# Editing a helical minibinder against a fungal lectin domain

The target is a ricin B lectin domain-containing protein from Tulosesus angulatus, and the binder is a 64-residue miniprotein.

Target sequence: MGFNDPQVIKNIAFGNRVADLKADEINAPVIGWTFNGGANQQWTLEPEHGKEYKISTTADGNVVYVSSKDPAAGDNLTVGGESSVYTVQEYNGFYHLAPPNSISIDAEDGTILYWTLSNAANGTKITLKPANNTVNQLWALNAA

Starting design: MTKFEQLVKLVKQFYNSTNKELAKIKDEYKNSGGAMTEEEYERQVDALYDTRPEFVKKKEKEMQ

A model of the two together, with the target as the first chain:
Amino acid sequence: MGFNDPQVIKNIAFGNRVADLKADEINAPVIGWTFNGGANQQWTLEPEHGKEYKISTTADGNVVYVSSKDPAAGDNLTVGGESSVYTVQEYNGFYHLAPPNSISIDAEDGTILYWTLSNAANGTKITLKPANNTVNQLWALNAA
Amino acid sequence: MTKFEQLVKLVKQFYNSTNKELAKIKDEYKNSGGAMTEEEYERQVDALYDTRPEFVKKKEKEMQ
């Protein structure tokens, strides 16, 4: 069972804020924005292995991918031609979204990083943050 | 059940209780033929969810 239709990725903490590509801002960040149904709020989840997906949208007719090459706490999510594989992990009917290799197997302080929206203001950048048991890190996936 | 799991279930209940009103706002926007602007749609959606950040913040404090 996969995500056959484009998805709206809705943050459950802050009203009707969804993942939105701000393609005309430098580094093309993914931000939180009030849902409006625009193409830049519709994301294709391309299955890889298990619960792992490449995540893409379109900008000016081109497919662009969310990328986290060396994921670290505090990183903004940005898009481009290269992709990363994200784990889409269910939790009580919602989802955490984690970049590849977000846990250090060798470290006693290994930490899962999740897509996090920290503020309700439109334009707030979605960032990677350590798992912190907040609803800021949970997302609903709805077919567009 | 952990305190975080309880919080998530309360947020889910809030969304479930507002789904009908959200759908109504979306239908009014869709069916307005432009009479309801995108700005007014966004305002009504935000007003619907205004209490959720406070509800979430209150419950998170209680979990500390």

All structures and outcomes here are computed, and no experiment backs them.

The starting design meets the target with two helices. On the first, Phe4, Val8 and Lys12 cover a patch around the target's strand residues Tyr91 and Phe94, while Tyr15 reaches target Lys10 and Ile12. On the second, Tyr49 and Arg52 lie along the target loop running from Ile12 to Asn16, and Asp46 forms a salt bridge with target Arg17. The binder's Leu7 and Val56 both rest on Val135 in another target loop. Each variant is built on, and compared with, the working design, meaning the best one so far.

## The first helix and the surface around target Tyr91

With alanine in place of Lys9, predicted affinity for the target is lost to a clear degree. The lysine only grazes target Asn92, and the variant has no reliable pose, so the contacts do little to explain the drop.

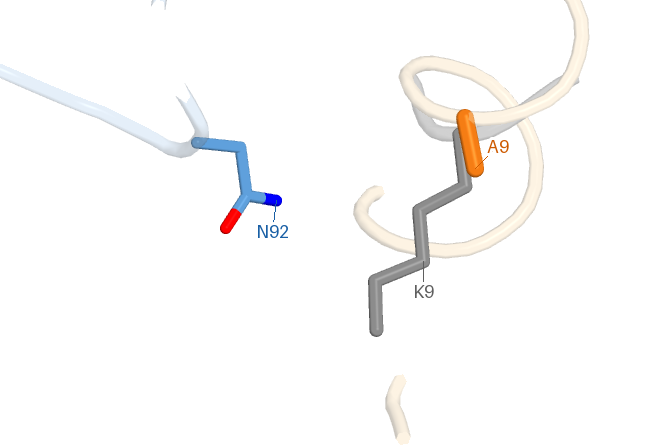
Alanine in place of Lys9 near target Asn92, with the old side chain gray, the new one orange and target residues blue. Dashes in these pictures mark polar contacts in a single prediction; only those that persist from model to model count as bonds in the text.

According to the prediction, the variant with methionine in place of Phe4 binds far worse than the working design. The phenylalanine lies against target Tyr91, Asn133 and Thr134, whereas the variant cannot be placed with confidence. A flexible chain may be a poor substitute for a broad, rigid ring here.

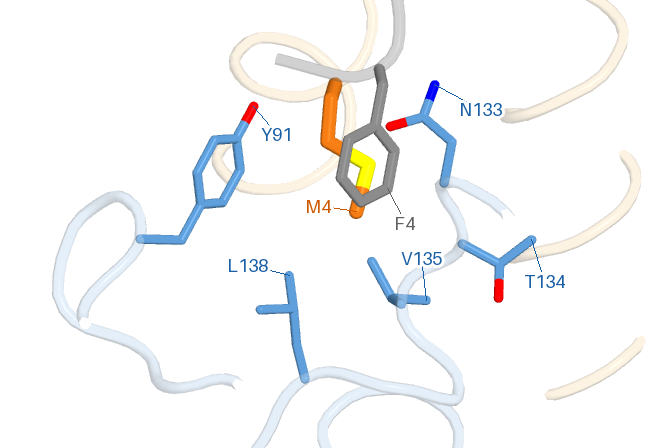
Methionine in place of Phe4, with target Tyr91, Asn133, Thr134, Val135 and Leu138.

As a result of phenylalanine in place of Lys12, predicted affinity increases greatly. The lysine leans on target Phe94, and the new ring covers both Phe94 and Gly93. An aromatic neighbor and a glycine's exposed backbone probably suit a flat, nonpolar group better than a charged one. The binder's Lys9 also settles against target Asn92, although Leu7 and Val56 lose touch with target Val135. This variant becomes the working design.

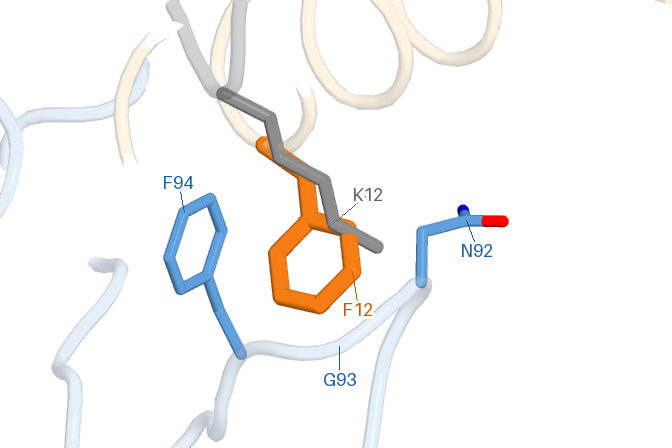
Phenylalanine in place of Lys12, with target Asn92, Gly93 and Phe94.

When it comes to alanine in place of Glu28, modelled binding stays about where it was. Neither side chain on this stretch of the first helix makes lasting contact with the target. Glu28 is kept.

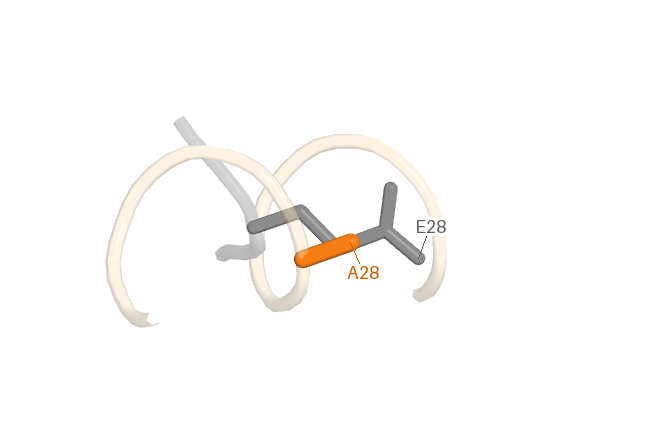
Alanine in place of Glu28, with no target residue close enough to be drawn.

Leucine in place of Glu5 brings a large loss of predicted affinity. The glutamate only brushes target Tyr91 and Asn92, while the leucine presses against both, so added contact is no guarantee of improvement. A bulky, nonpolar group may sit badly at this partly polar edge, though the contacts alone do not show why.

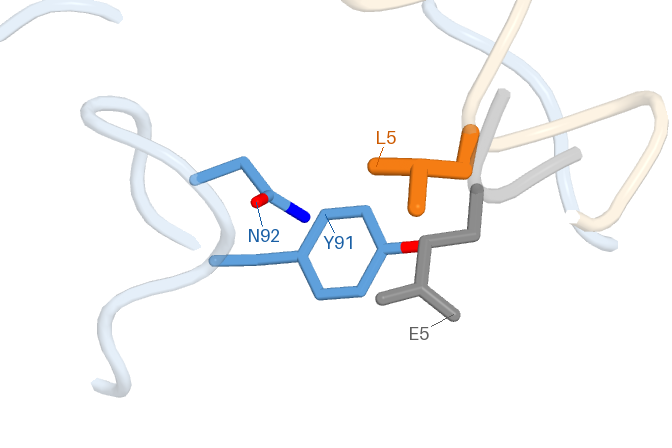
Leucine in place of Glu5, with target Tyr91 and Asn92.

The variant with leucine in place of Phe4 is predicted to bind far worse than the working design. Like the methionine variant, it has no trustworthy pose. Both replacements are hydrophobic, which suggests that the surface formed by target Tyr91, Asn133 and Thr134 needs the ring's shape as well as its nonpolar character.

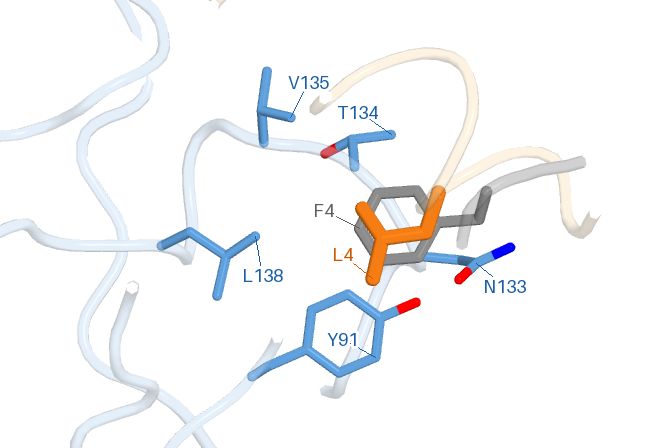
Leucine in place of Phe4, with target Tyr91, Asn133, Thr134, Val135 and Leu138.

## The second helix along the target's loops

With glycine in place of Val56, computed affinity decreases sharply. In the working design the valine only skims target Ile12 and Val135. In the variant the binder shifts, leaving the glycine loosely near target Ala13, Phe14, Val135 and Asn136. The binder's Tyr49 gains contact with target Gly15 and Lys57 makes a backbone hydrogen bond to target Asn136, but Lys9 leaves target Asn92. Glycine may both loosen the helix and remove a spacer that sets its position.

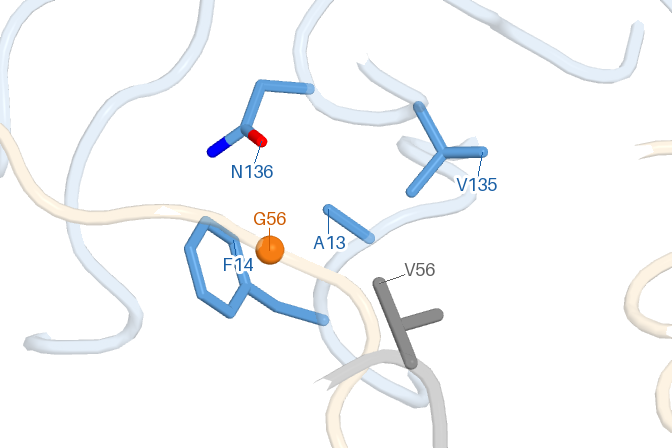
Glycine in place of Val56, with the old binder laid onto the new pose beside target Ala13, Phe14, Val135 and Asn136.

As for tyrosine in place of Arg52, predicted binding gets better. In the working design the arginine sits close to target Lys10, one positive charge beside another. The tyrosine lies along target Ile12, Ala13, Phe14 and Gly15 and hydrogen bonds to the backbone of Ile12. It probably helps both by removing the repulsion and by fitting the loop. Elsewhere, the binder's Leu7 and Val56 return to target Val135, and Tyr49 meets target Gly15. The edit joins Phe12 in the working design.

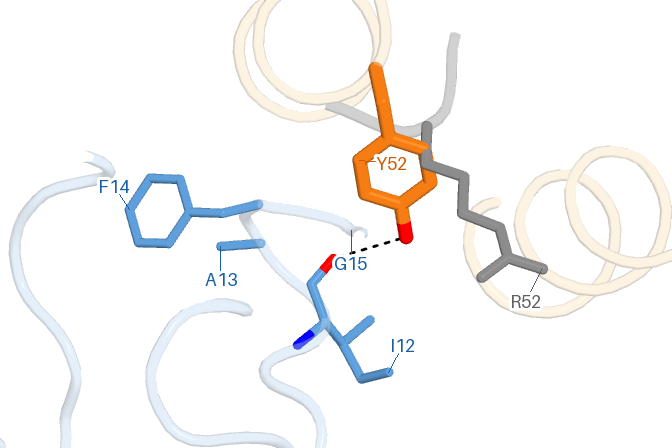
Tyrosine in place of Arg52, with target Ile12, Ala13, Phe14 and Gly15.

As a result of phenylalanine in place of Val56, much predicted affinity is lost. The valine rests on target Val135, and the ring reaches further, to Ile12 and Ala13. Meanwhile the binder's Tyr52 loses its hydrogen bond to target Ile12 and its contact with Ala13, and Leu7 comes off target Val135. The ring seems to crowd out its neighbors' interactions.

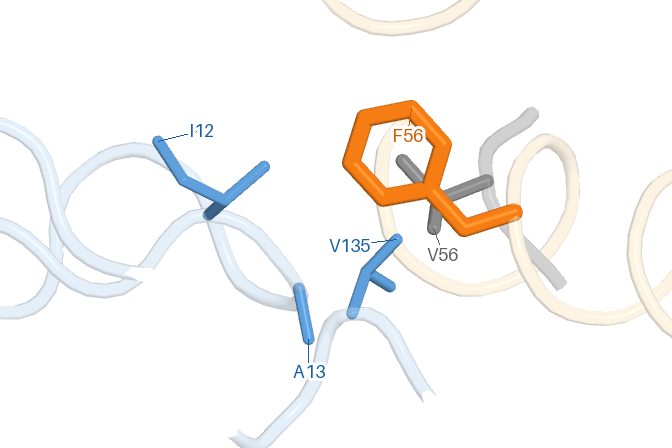
Phenylalanine in place of Val56, with target Ile12, Ala13 and Val135.

By the prediction, the variant with leucine in place of Val56 binds worse than the working design. Leucine keeps target Val135 and adds Ala13, but the binder's Leu7 loses target Val135 and Tyr52 loses target Phe14. With glycine apparently too small and both larger residues disruptive, this position seems to call for something of valine's size, and valine stays.

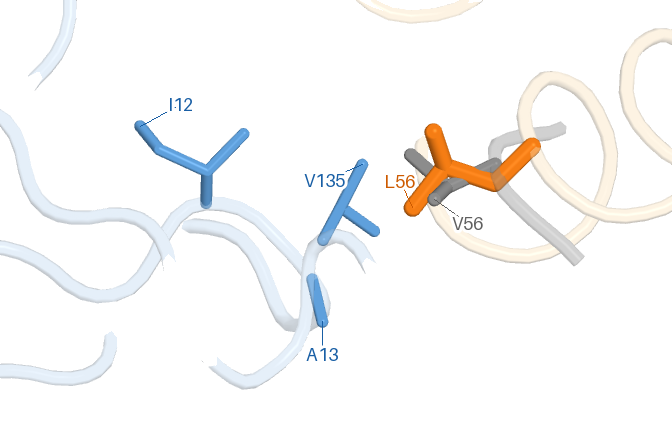
Leucine in place of Val56, with target Ile12, Ala13 and Val135.

## Contacts at target Asn92, Phe14 and Val135

With asparagine in place of Lys9, predicted affinity holds. The lysine lies against target Asn92, and the asparagine hydrogen bonds to it instead. Given the earlier drop with alanine, a polar side chain that reaches Asn92 may matter more than a positive charge. Lys9 remains.

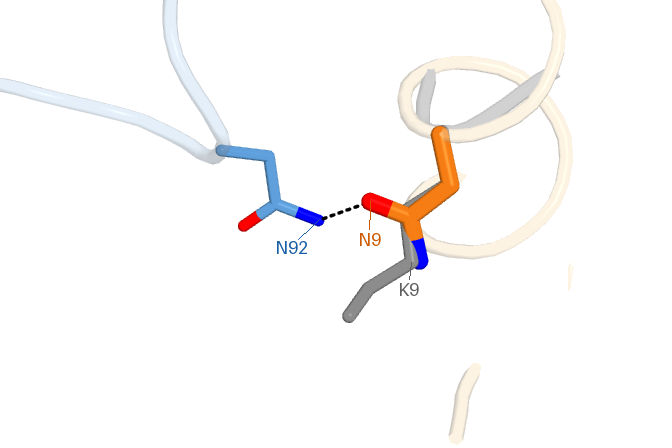
Asparagine in place of Lys9, with target Asn92.

When it comes to isoleucine in place of Pro53, modelled binding gets much better. Both residues contact target Phe14, and the binder's Tyr52 even loses its touch on target Ala13, so the contacts do not explain the gain. One plausible reason is that proline lacks the backbone amide hydrogen used in helical hydrogen bonding. Isoleucine supplies it while still offering Phe14 a nonpolar surface. The working design now carries Phe12, Tyr52 and Ile53.

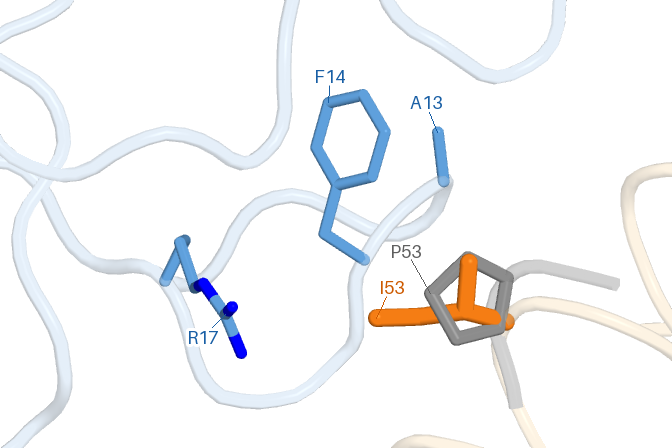
Isoleucine in place of Pro53, with target Ala13, Phe14 and Arg17.

With alanine in place of Glu60, predicted affinity is neither gained nor lost. The glutamate touches target Val135 and hydrogen bonds to its backbone. Alanine makes no steady contact, and the binder's Leu7 and Val56 also slip off Val135. These interactions appear to be dispensable, but with nothing gained, Glu60 stays.

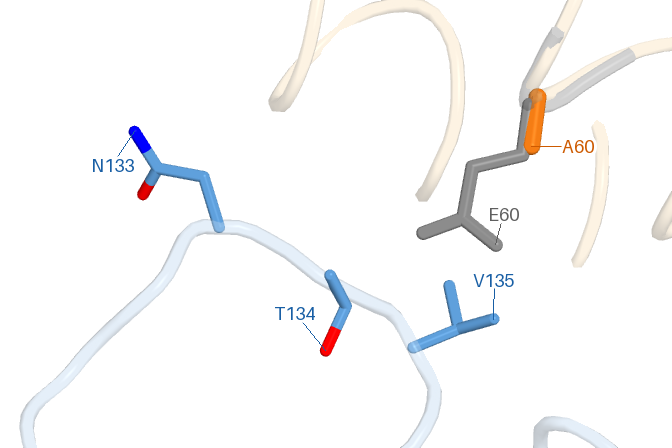
Alanine in place of Glu60, with target Asn133, Thr134 and Val135.

The variant with glutamine in place of Lys9 is predicted to bind no differently from the working design. By now the lysine both touches target Asn92 and hydrogen bonds to it, and glutamine preserves the hydrogen bond. Again a neutral polar group seems sufficient, and the edit is not adopted.

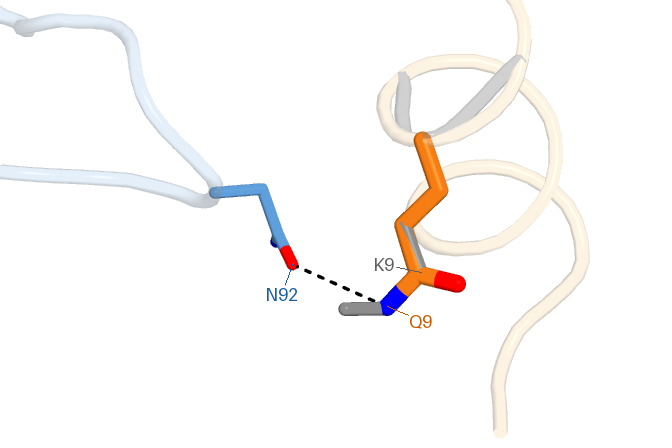
Glutamine in place of Lys9, with target Asn92.

As a result of methionine in place of Val11, computed affinity holds. The valine contacts target Phe94, whereas the methionine contacts target Ile12. The binder's Val56 also trades target Val135 for Ala13. One nonpolar contact appears to stand in for another, and Val11 is retained.

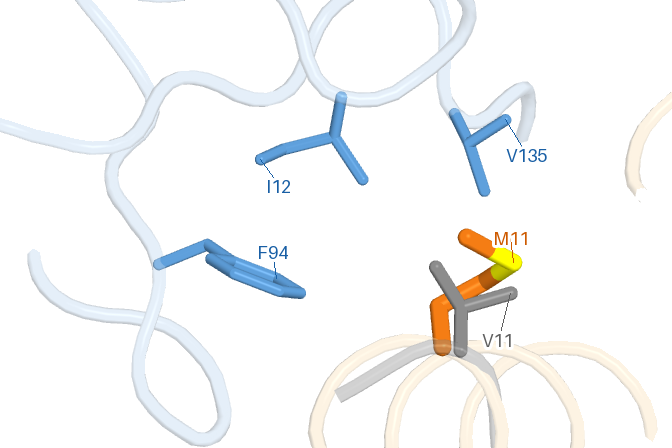
Methionine in place of Val11, with target Ile12, Phe94 and Val135.

As for aspartate in place of Glu60, predicted binding stays about where it was. The shorter acid loses both the packing and the backbone hydrogen bond at target Val135, and the binder's Val56 loses that residue too. This agrees with the alanine variant in suggesting that position 60 contributes little. The working design is unchanged.

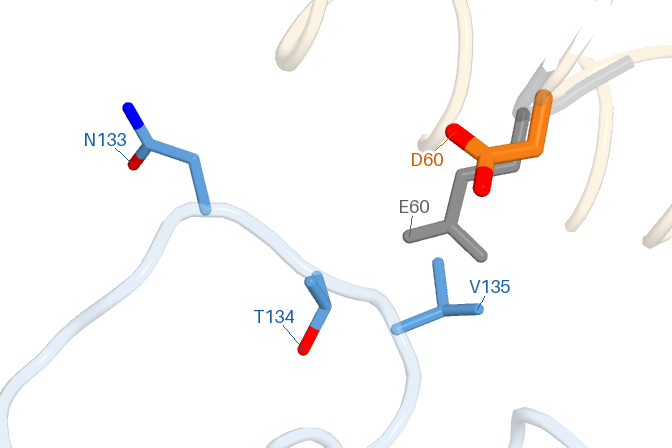
Aspartate in place of Glu60, with target Asn133, Thr134 and Val135.

With valine in place of Ile53, predicted affinity shows no real gain or loss. Valine still contacts target Phe14. The binder's Tyr49 gains a hydrogen bond to target Lys10, while Tyr52 loses target Phe14 and Val56 loses target Val135. Either branched residue serves, consistent with the idea that the earlier gain came from removing proline. Ile53 stays.

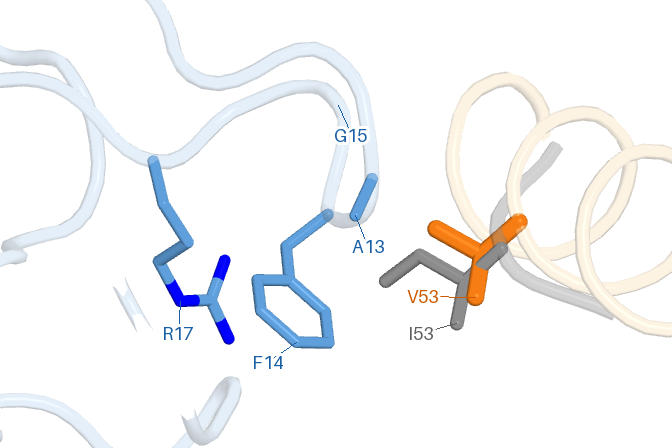
Valine in place of Ile53, with target Ala13, Phe14, Gly15 and Arg17.

According to the prediction, the variant with alanine in place of Glu5 binds about as well as the working design. Both side chains only graze target Tyr91 and Asn92. The charge therefore seems unnecessary, and the earlier loss with leucine more likely reflects its nonpolar bulk. Glu5 is kept.

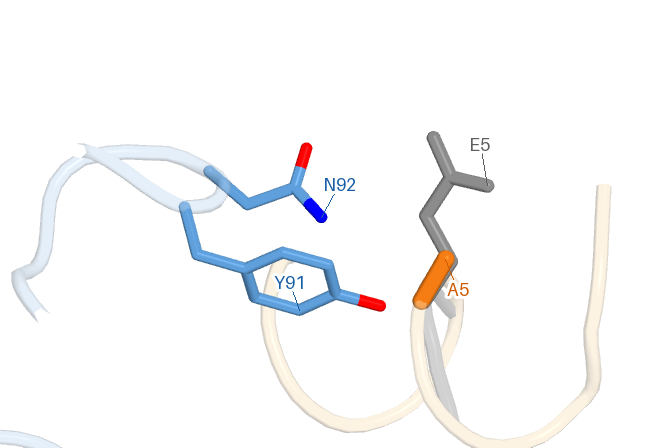
Alanine in place of Glu5, with target Tyr91 and Asn92.

## The interface as a whole

The best design overall has phenylalanine in place of Lys12, tyrosine in place of Arg52 and isoleucine in place of Pro53. It is predicted to bind far better than the starting design, with a confidently modelled interface.

Final design: MTKFEQLVKLVFQFYNSTNKELAKIKDEYKNSGGAMTEEEYERQVDALYDTYIEFVKKKEKEMQ

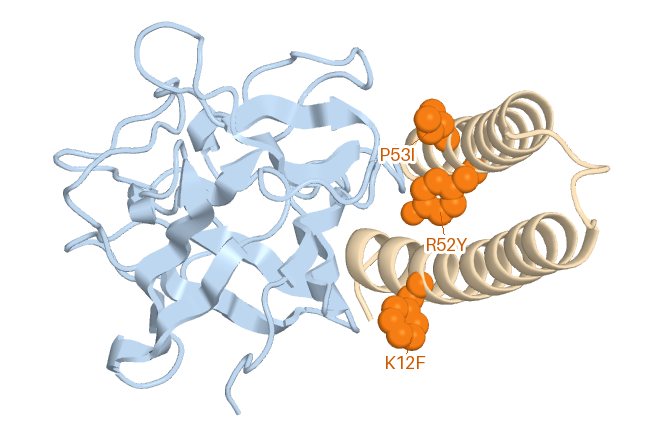
The whole final complex, with the target pale blue, the binder pale orange and the side chains that differ from the start as orange spheres.

On the binder's first helix, the predictions favor aromatic rings at position 4, against target Tyr91, Asn133 and Thr134, and at position 12, over target Gly93 and Phe94. Position 9 does best with a polar side chain that reaches target Asn92, and position 11 accepts valine or methionine. The binder's Leu7, Val8, Tyr15 and Tyr49 also line the interface, but their importance is untested.

On the second helix, the predictions favor tyrosine at position 52 along the target's Ile12 to Gly15 loop, isoleucine or valine at 53 against target Phe14, and a compact valine at 56 beside target Val135. Positions 28 and 60 tolerate the replacements tried. The predictions argue against methionine or leucine at binder position 4, leucine at 5, alanine at 9, lysine at 12, arginine at 52 near target Lys10, proline at 53, and either glycine or anything bulkier than valine at 56.